# Substitutions in a nanobody designed against glycine cleavage system H protein

The target was the lipoyl-binding domain of glycine cleavage system H protein from *Teredinibacter turnerae*.

Target sequence: TVTIGITDHAQEALGDVVFVETPEVGSQVSAGEEAGVVESVKAASDIYSPVTGEVIAVNELLEEAPETVNESPYDEGWFFKVK

Starting nanobody, numbered sequentially along the chain: QVQLVESGGGLVQPGGSLRLSCAASGFSISSSSVRALGWFRQAPGQGLEAVAAIFLRRGKIYYADSVKGRFTISRDNSKNTLYLQMNSLRAEDTAVYYCAAMISDPDREFYEYDYWGQGTLVTVSS

Computed backbone of the complex, before any changes:
């Protein structure tokens, strides 16, 4: 199981995150393909999966608290998990 | 030749309303390359503040906490125009308001607001 998130450097470049779009649970992602979007008050970036596999979990916290990406990029601010 | 031109600013009393318009030319606001359209403001002596934005990929709308419930962002694709309806205005809403566009480049994966209008002044005072 691989957990997909953002680096501390990348969240600093985006600024205050307001939306995260993740793939749906059960969908297939491919390594190097766009799997979602991070949008902030000043910028946007596409999310790419580093691996090919099935999405088995998405971080539901980000719907209500997208700022978690900025506050805890390596812990609570994960995006989705792939098997 | 991308251009954004704001209008509709002026002097208004507290509790009043204004509608700002942002006429776009040189691109279509409905183009798939448009990632976001937004309103920003800058009060005297303050930094730039994001007020409201439409994120066009999924139609999500952002509002700053200070304006939620009072301001409404919208657009009319046939008139190529972005709007900001401002109700229940307060003195702290006094600022120059800017519209801005975030337009994607297929050779990049990181996007910022690169196109800005000249601004329209809103003054809320009795």
């Amino acid at each position: 199981t691989v957990t997909i998130g953002i680096t501390d450097h990348a969240q600093e470049a985006l600024g205050d995150v307001v939306f995260v779009e993740t793939p749906e649970v059960g969908s297939q992602v491919s390594a190097g393909e766009e799997a979602g979007v991070v949008e902030s008050v000043k910028a946007a970036s596409d999310i790419y999966s580093p691996v090919t596999g099935e999405v088995i979990a998405v971080n539901e916290l980000l719907e209500e608290a997208p700022e978690t990406v900025n506050e805890s990029p390596y812990d609570e601010g994960w995006f989705f998990k792939v098997k | 030749q991308v251009q954004l031109v704001e209008s509709g600013g002026g002097l208004v009393q507290p509790g009043g309303s204004l509608r700002l318009s942002c006429a776009a030319s040189g691109f279509s606001i409905s183009s798939s390359s448009v990632r976001a359209l937004g309103w920003f403001r800058q009060a005297p002596g303050q930094g730039l503040e994001a007020v409201a934005a439409i994120f066009l990929r999924r139609g999500k709308i952002y509002y700053a906490d200070s304006v939620k419930g009072r301001f409404t962002i919208s657009r009319d694709n046939s008139k190529n125009t972005l709007y900001l309806q401002m109700n229940s205005l307060r003195a702290e809403d006094t600022a120059v308001y800017y519209c801005a566009a975030m337009i994607s480049d297929p050779d990049r994966e990181f996007y910022e607001y690169d196109y800005w209008g000249q601004g329209t002044l809103v003054t809320v005072s009795s």

All structures and effects on binding were predicted by computation, and none was measured.

## CDR2 and CDR3 at the target surface

The first mutant carried F55K in the binder's CDR2 loop, where the phenylalanine lay against target V18, F19 and E39. It was a far poorer predicted binder than the starting design and could not be placed reliably on the target. A flexible, charged lysine was probably a poor replacement for a ring covering nonpolar side chains.

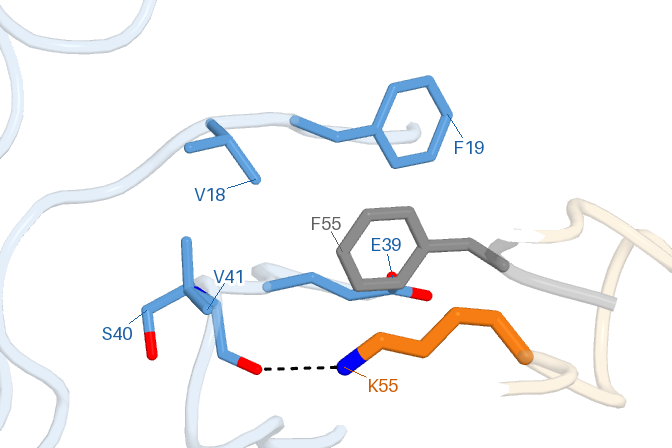
Binder F55K near target V18, F19 and E39, with the old side chain gray, the new one orange and target residues blue. In every panel, a dashed line is a polar contact in that particular model; the discussion ignores those that don't recur across predictions.

In CDR3, F110E replaced a ring that touched target A13, L14 and A43. The calculation disfavored this mutant and gave no dependable binding geometry. Those alanine and leucine side chains cannot hydrogen-bond to a carboxylate, so glutamate would presumably shed water with little compensation.

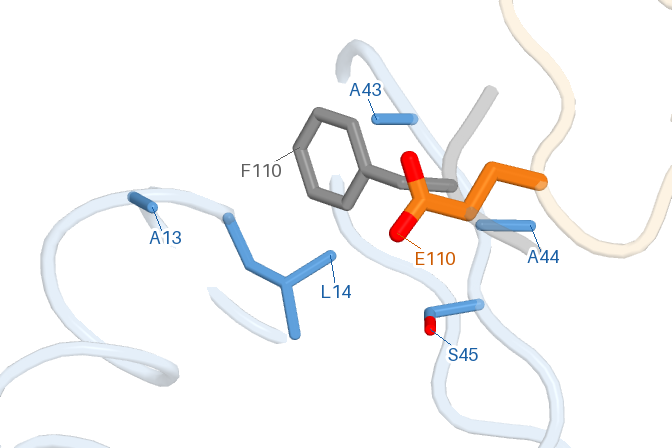
Binder F110E beside target A13, L14 and A43.

R57W and Y62V were introduced together. Binder R57 had formed salt bridges with target E34 and D46, while Y62 rested against target V18 and V41. The pair was expected to hurt binding, and the mutant's placement was uncertain. Lost charge pairing, reduced nonpolar coverage or both could have been responsible.

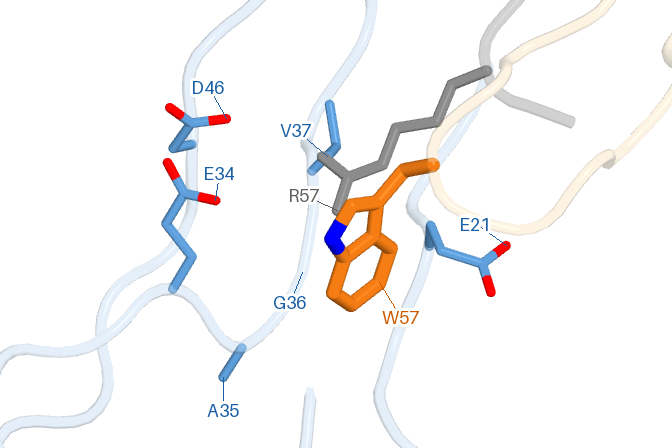
Binder R57W with target E34, V37 and D46.

Y113R exchanged the CDR3 tyrosine lying along target K42 for arginine. The result was a poorer predicted binder with no well-defined complex. An aromatic ring can accommodate both the hydrocarbon stem and the charge of lysine, and arginine probably lost that fit while bringing like charges together.

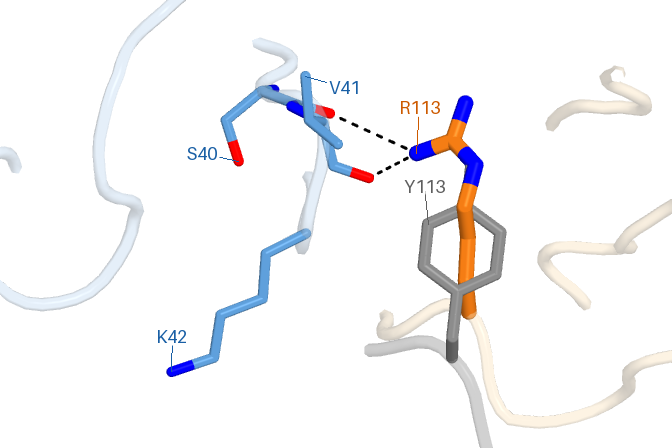
Binder Y113R near target S40, V41 and K42.

Y113L replaced the same partner of target K42 with an uncharged, aliphatic residue. The calculation strongly disfavored it relative to the starting design, and its contacts could not be assigned. Charge repulsion alone therefore could not explain the sensitivity of this position, which seemed to depend on tyrosine's ring or hydroxyl.

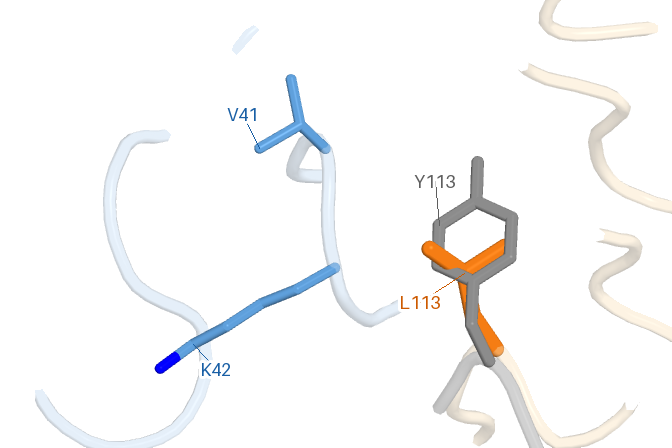
Binder Y113L beside target V41 and K42.

F55L put a smaller hydrophobic side chain in place of the ring contacting target V18, F19 and E39. This substitution was expected to hurt, although less than lysine had. No trustworthy arrangement emerged, but the comparison suggested that nonpolar character only partly made up for the loss of a broad, flat ring.

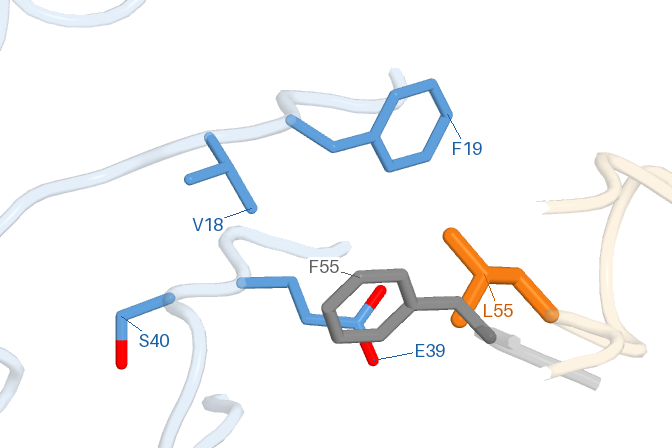
Binder F55L with target V18, F19 and E39.

R58T shortened a CDR2 residue that had leaned against target E21 and formed a salt bridge with it. The mutant was a better predicted binder and replaced the starting sequence as the best design so far. T58 gave up the salt bridge but still touched E21, added contacts with target V37 and E39, and hydrogen-bonded to E39. Threonine's compact pairing of a methyl and a hydroxyl plausibly suited this mixed nonpolar and acidic strand surface.

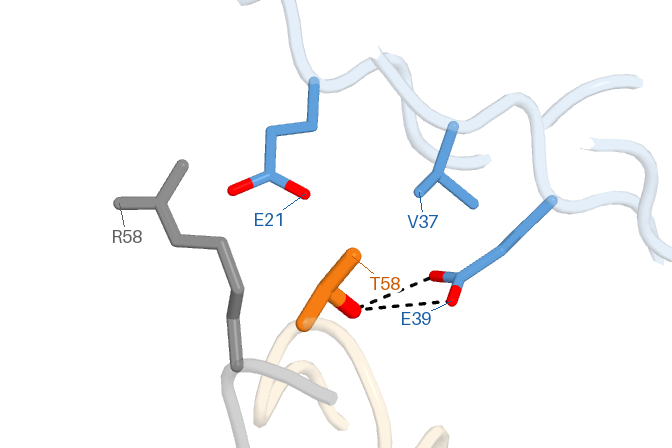
Binder R58T among target E21, V37 and E39.

On the T58 background, Y111M altered a CDR3 residue whose backbone hydrogen-bonded to that of target A44. The calculation favored the substitution, and it was carried forward with R58T. M111 kept the same backbone bond, so the contacts did not explain the gain.

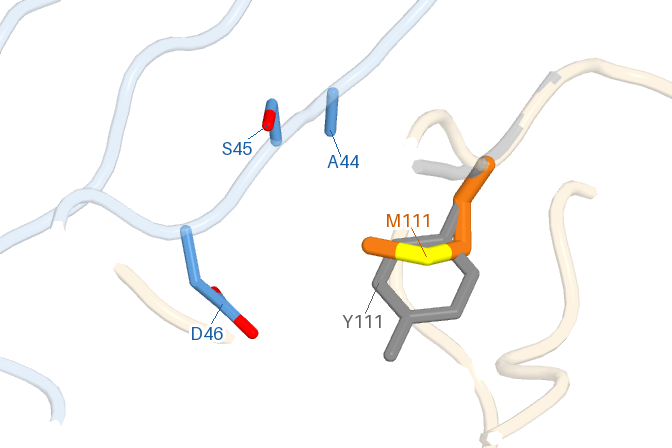
Binder Y111M alongside target A44, S45 and D46.

The next mutant combined F55Y, at the ring touching target V18, F19 and E39, with M111Y, a reversion at the backbone partner of target A44. It was a poorer predicted binder than the best design so far. Y55 kept the ring's contacts and added a hydrogen bond to the target S40 backbone, while Y111 remained bonded to A44. Elsewhere, binder F110 gained contact with target A43, but binder A50 lost target V41 and T58 lost target E21 and V37. The reversion may have contributed, given the preceding result, but the effect of F55Y was not isolated.

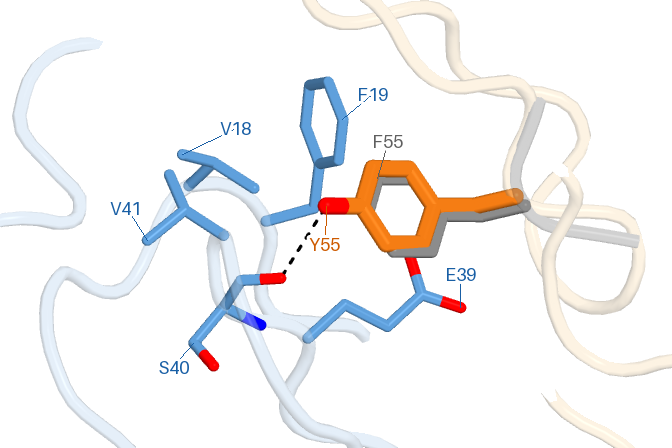
Binder F55Y near target V18, F19, E39 and S40.

## CDR1 and target D46

R35A removed the CDR1 side chain that formed a salt bridge with target D46. This was expected to hurt binding. A35 made no persistent contact with the target, and binder E109 lost its backbone hydrogen bond to target S45, although binder M111 settled against target A44. The added packing apparently did not offset the lost polar interactions.

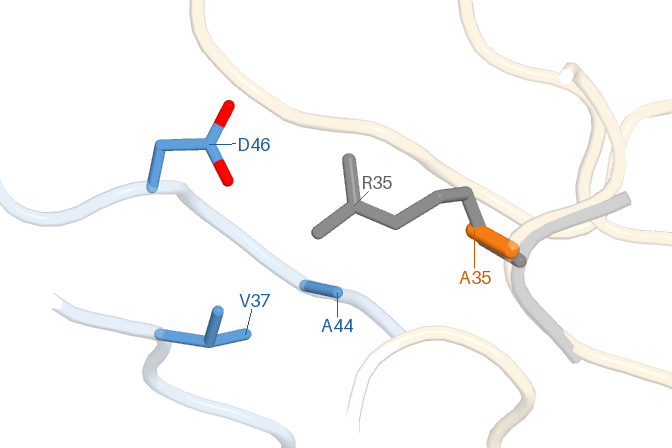
Binder R35A with target V37, A44 and D46.

## Side chains and backbone of CDR2 and CDR3

F55N and F110R changed both loops at once. In the best design so far, F55 covered target V18, F19 and E39, and F110 met target S45 and the helical residues A10, A13 and L14. The double mutant was strongly disfavored by the calculation, with no reliable docking arrangement. Polar replacements probably suited these largely nonpolar patches badly, though their separate effects were unresolved.

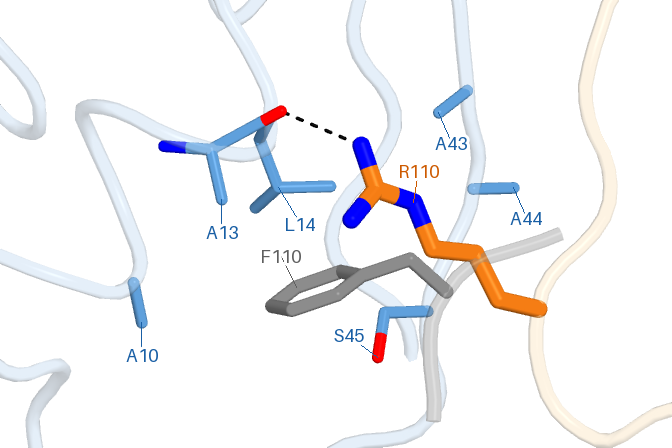
Binder F110R near target A10, A13, L14 and S45.

Y113K placed lysine where tyrosine had contacted target K42. It gave a far poorer predicted binder whose position on the target remained unsettled. As with arginine and leucine, loss of the tyrosine contact was the likely common cause, perhaps compounded here by repulsion between the lysines.

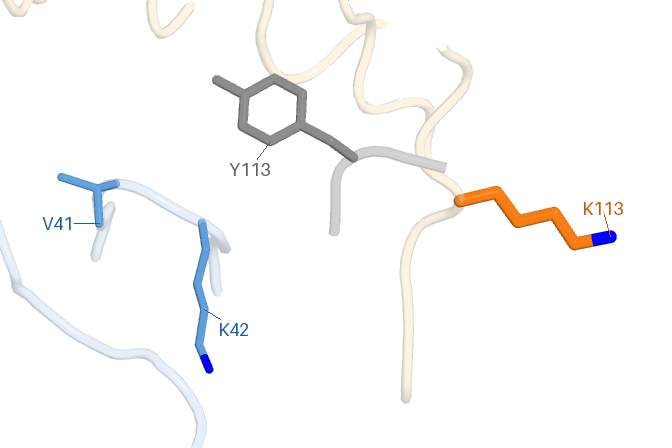
Binder Y113K, laid onto the earlier design's pose, beside target V41 and K42.

R57N substituted a short, neutral amide for the arginine paired with target E34 and D46. The calculation disfavored it. N57 only grazed target V37 and formed no salt bridge, suggesting that this position needed length and positive charge to engage the acidic pair.

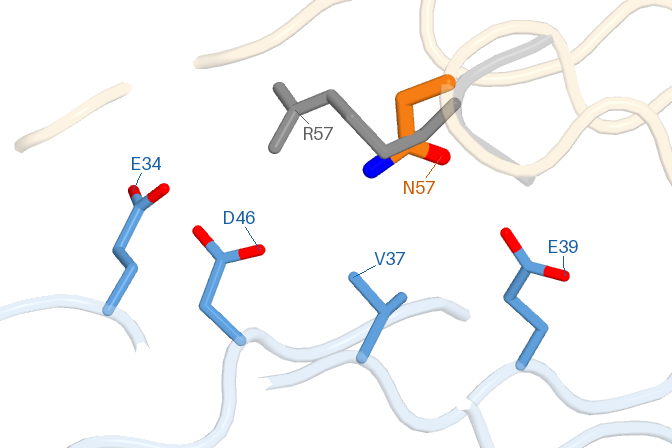
Binder R57N with target E34, V37 and D46.

I61P changed a CDR2 residue that had only marginal contact with target F19. It was expected to hurt binding severely, and no credible complex was obtained. So small a contact could hardly explain the effect. Proline lacks a backbone NH and restricts chain geometry, so it may have distorted the segment holding binder K60 and Y62 against the target.

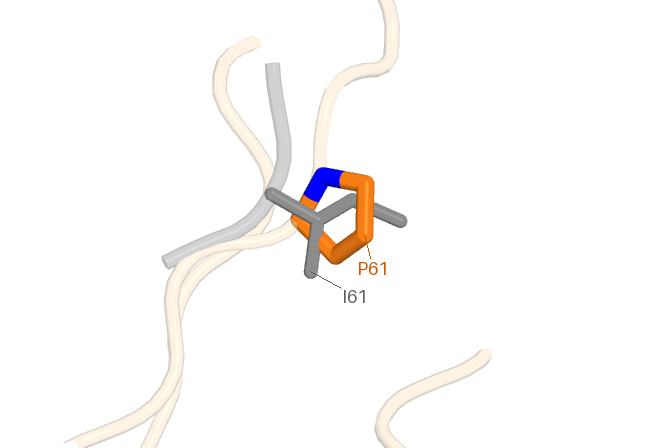
Binder I61P, laid onto the earlier design's pose, with no target residue close enough to be drawn.

F55S replaced the ring over target V18, F19 and E39 with a small polar side chain. The mutant was a much poorer predicted binder. S55 hydrogen-bonded to E39 but lost the ring's packing, and binder Y62 lost contact with target F19. Binder R35 gained a salt bridge to target E39, while binder R57 and T58 reached target V37 and F19, respectively. These additions apparently could not replace the nonpolar surface buried by phenylalanine.

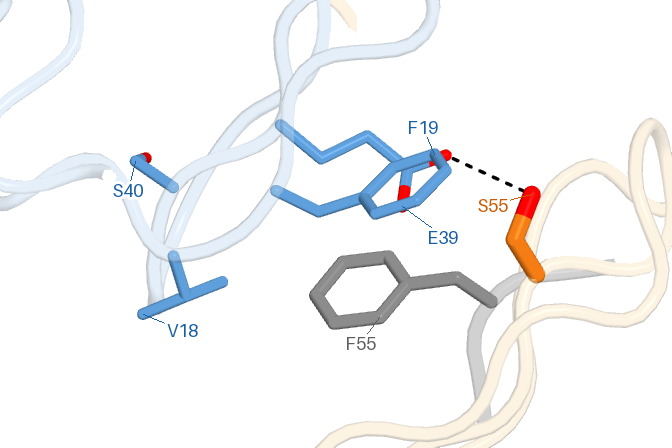
Binder F55S beside target V18, F19 and E39.

M102D and Y113W were combined in CDR3, where methionine had touched target A43 and A44 and tyrosine had touched target K42. The calculation strongly disfavored the pair and left the binding geometry undetermined. Aspartate may have been costly to bury against alanines, or tryptophan too bulky, but neither was tested alone.

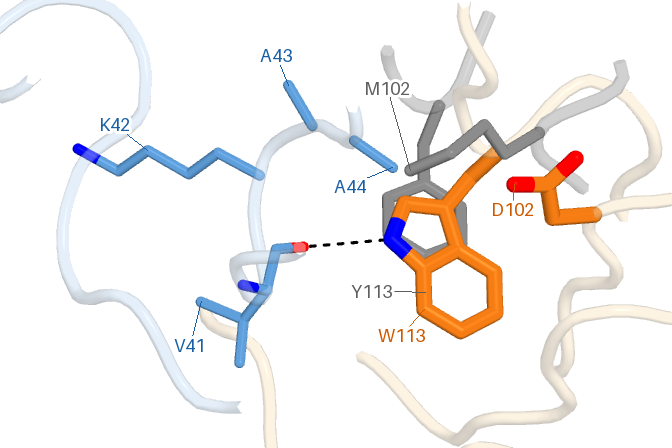
Binder M102D and Y113W near target V41, K42, A43 and A44.

R57K and K60F were made together in CDR2. Binder R57 had paired with target E34 and D46, and K60 had rested on target F19. This mutant was favored by the calculation and became the best design so far. K57 preserved the salt bridges and added contact with target V37, while F60 covered target V18 as well as F19. Target F19 also gained binder T58 as a neighbor and lost binder F55 and Y62. Keeping the charge while extending aromatic coverage was a plausible benefit, although neither substitution could be credited separately.

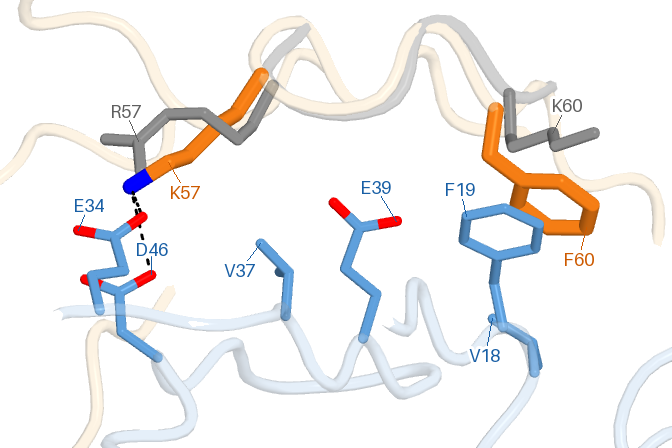
Binder R57K and K60F with target V18, F19, E34, V37 and D46.

On that background, K57N removed the lysine that bridged target E34 and D46 and lay against V37. A poorer predicted binder resulted. N57 merely brushed target V37 and E39, which, like the earlier R57N mutant, pointed to the value of a long, positively charged side chain here.

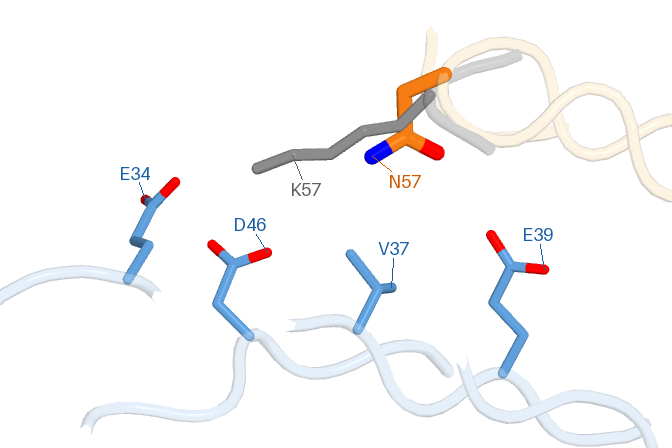
Binder K57N near target E34, V37, E39 and D46.

## The complete interface

The best design overall carried R57K, R58T, K60F and Y111M. It was a far better predicted binder than the starting nanobody, and its interface was modelled with confidence.

Final sequence: QVQLVESGGGLVQPGGSLRLSCAASGFSISSSSVRALGWFRQAPGQGLEAVAAIFLKTGFIYYADSVKGRFTISRDNSKNTLYLQMNSLRAEDTAVYYCAAMISDPDREFMEYDYWGQGTLVTVSS

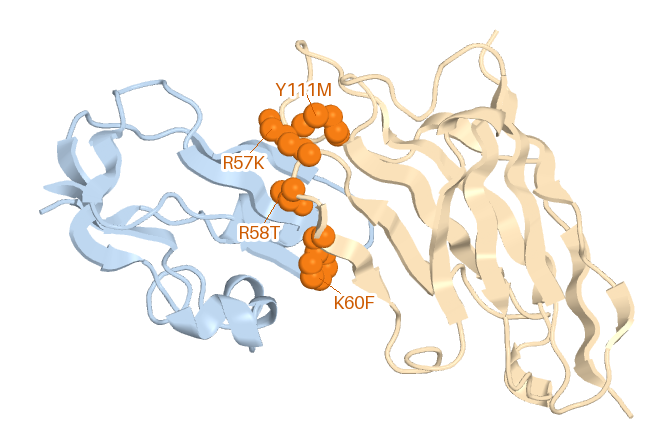
The final complex, with the target pale blue, the binder pale orange and side chains that differ from the start shown as orange spheres.

The predictions favored aromatic coverage of the target's nonpolar patches. Binder F55, F60 and Y62 gathered around target V18, with F60 also covering F19, and Y62 joining framework A50 against target V41. In CDR3, F110 met the helical target residues A10, A13 and L14, M102 covered target A43 and A44, and Y113 lay along target K42.

Around these patches, the calculation favored specifically placed polar groups. Binder R35 paired with target D46, and lysine or arginine at binder position 57 reached both E34 and D46. At position 58, however, a small threonine bonded to target E39 was preferred to a salt-bridging arginine. Binder E109 and M111 made backbone hydrogen bonds with target S45 and A44, and methionine was preferred to tyrosine at 111 for reasons the contacts did not reveal.

The predictions argued against replacing binder F55 or Y113 with nonaromatic residues, placing a charge at 110, removing the positive charge at 35 or 57, and introducing proline at 61. Overall, they favored a binder that kept its rings against the target's nonpolar surface and its basic side chains within reach of target E34 and D46.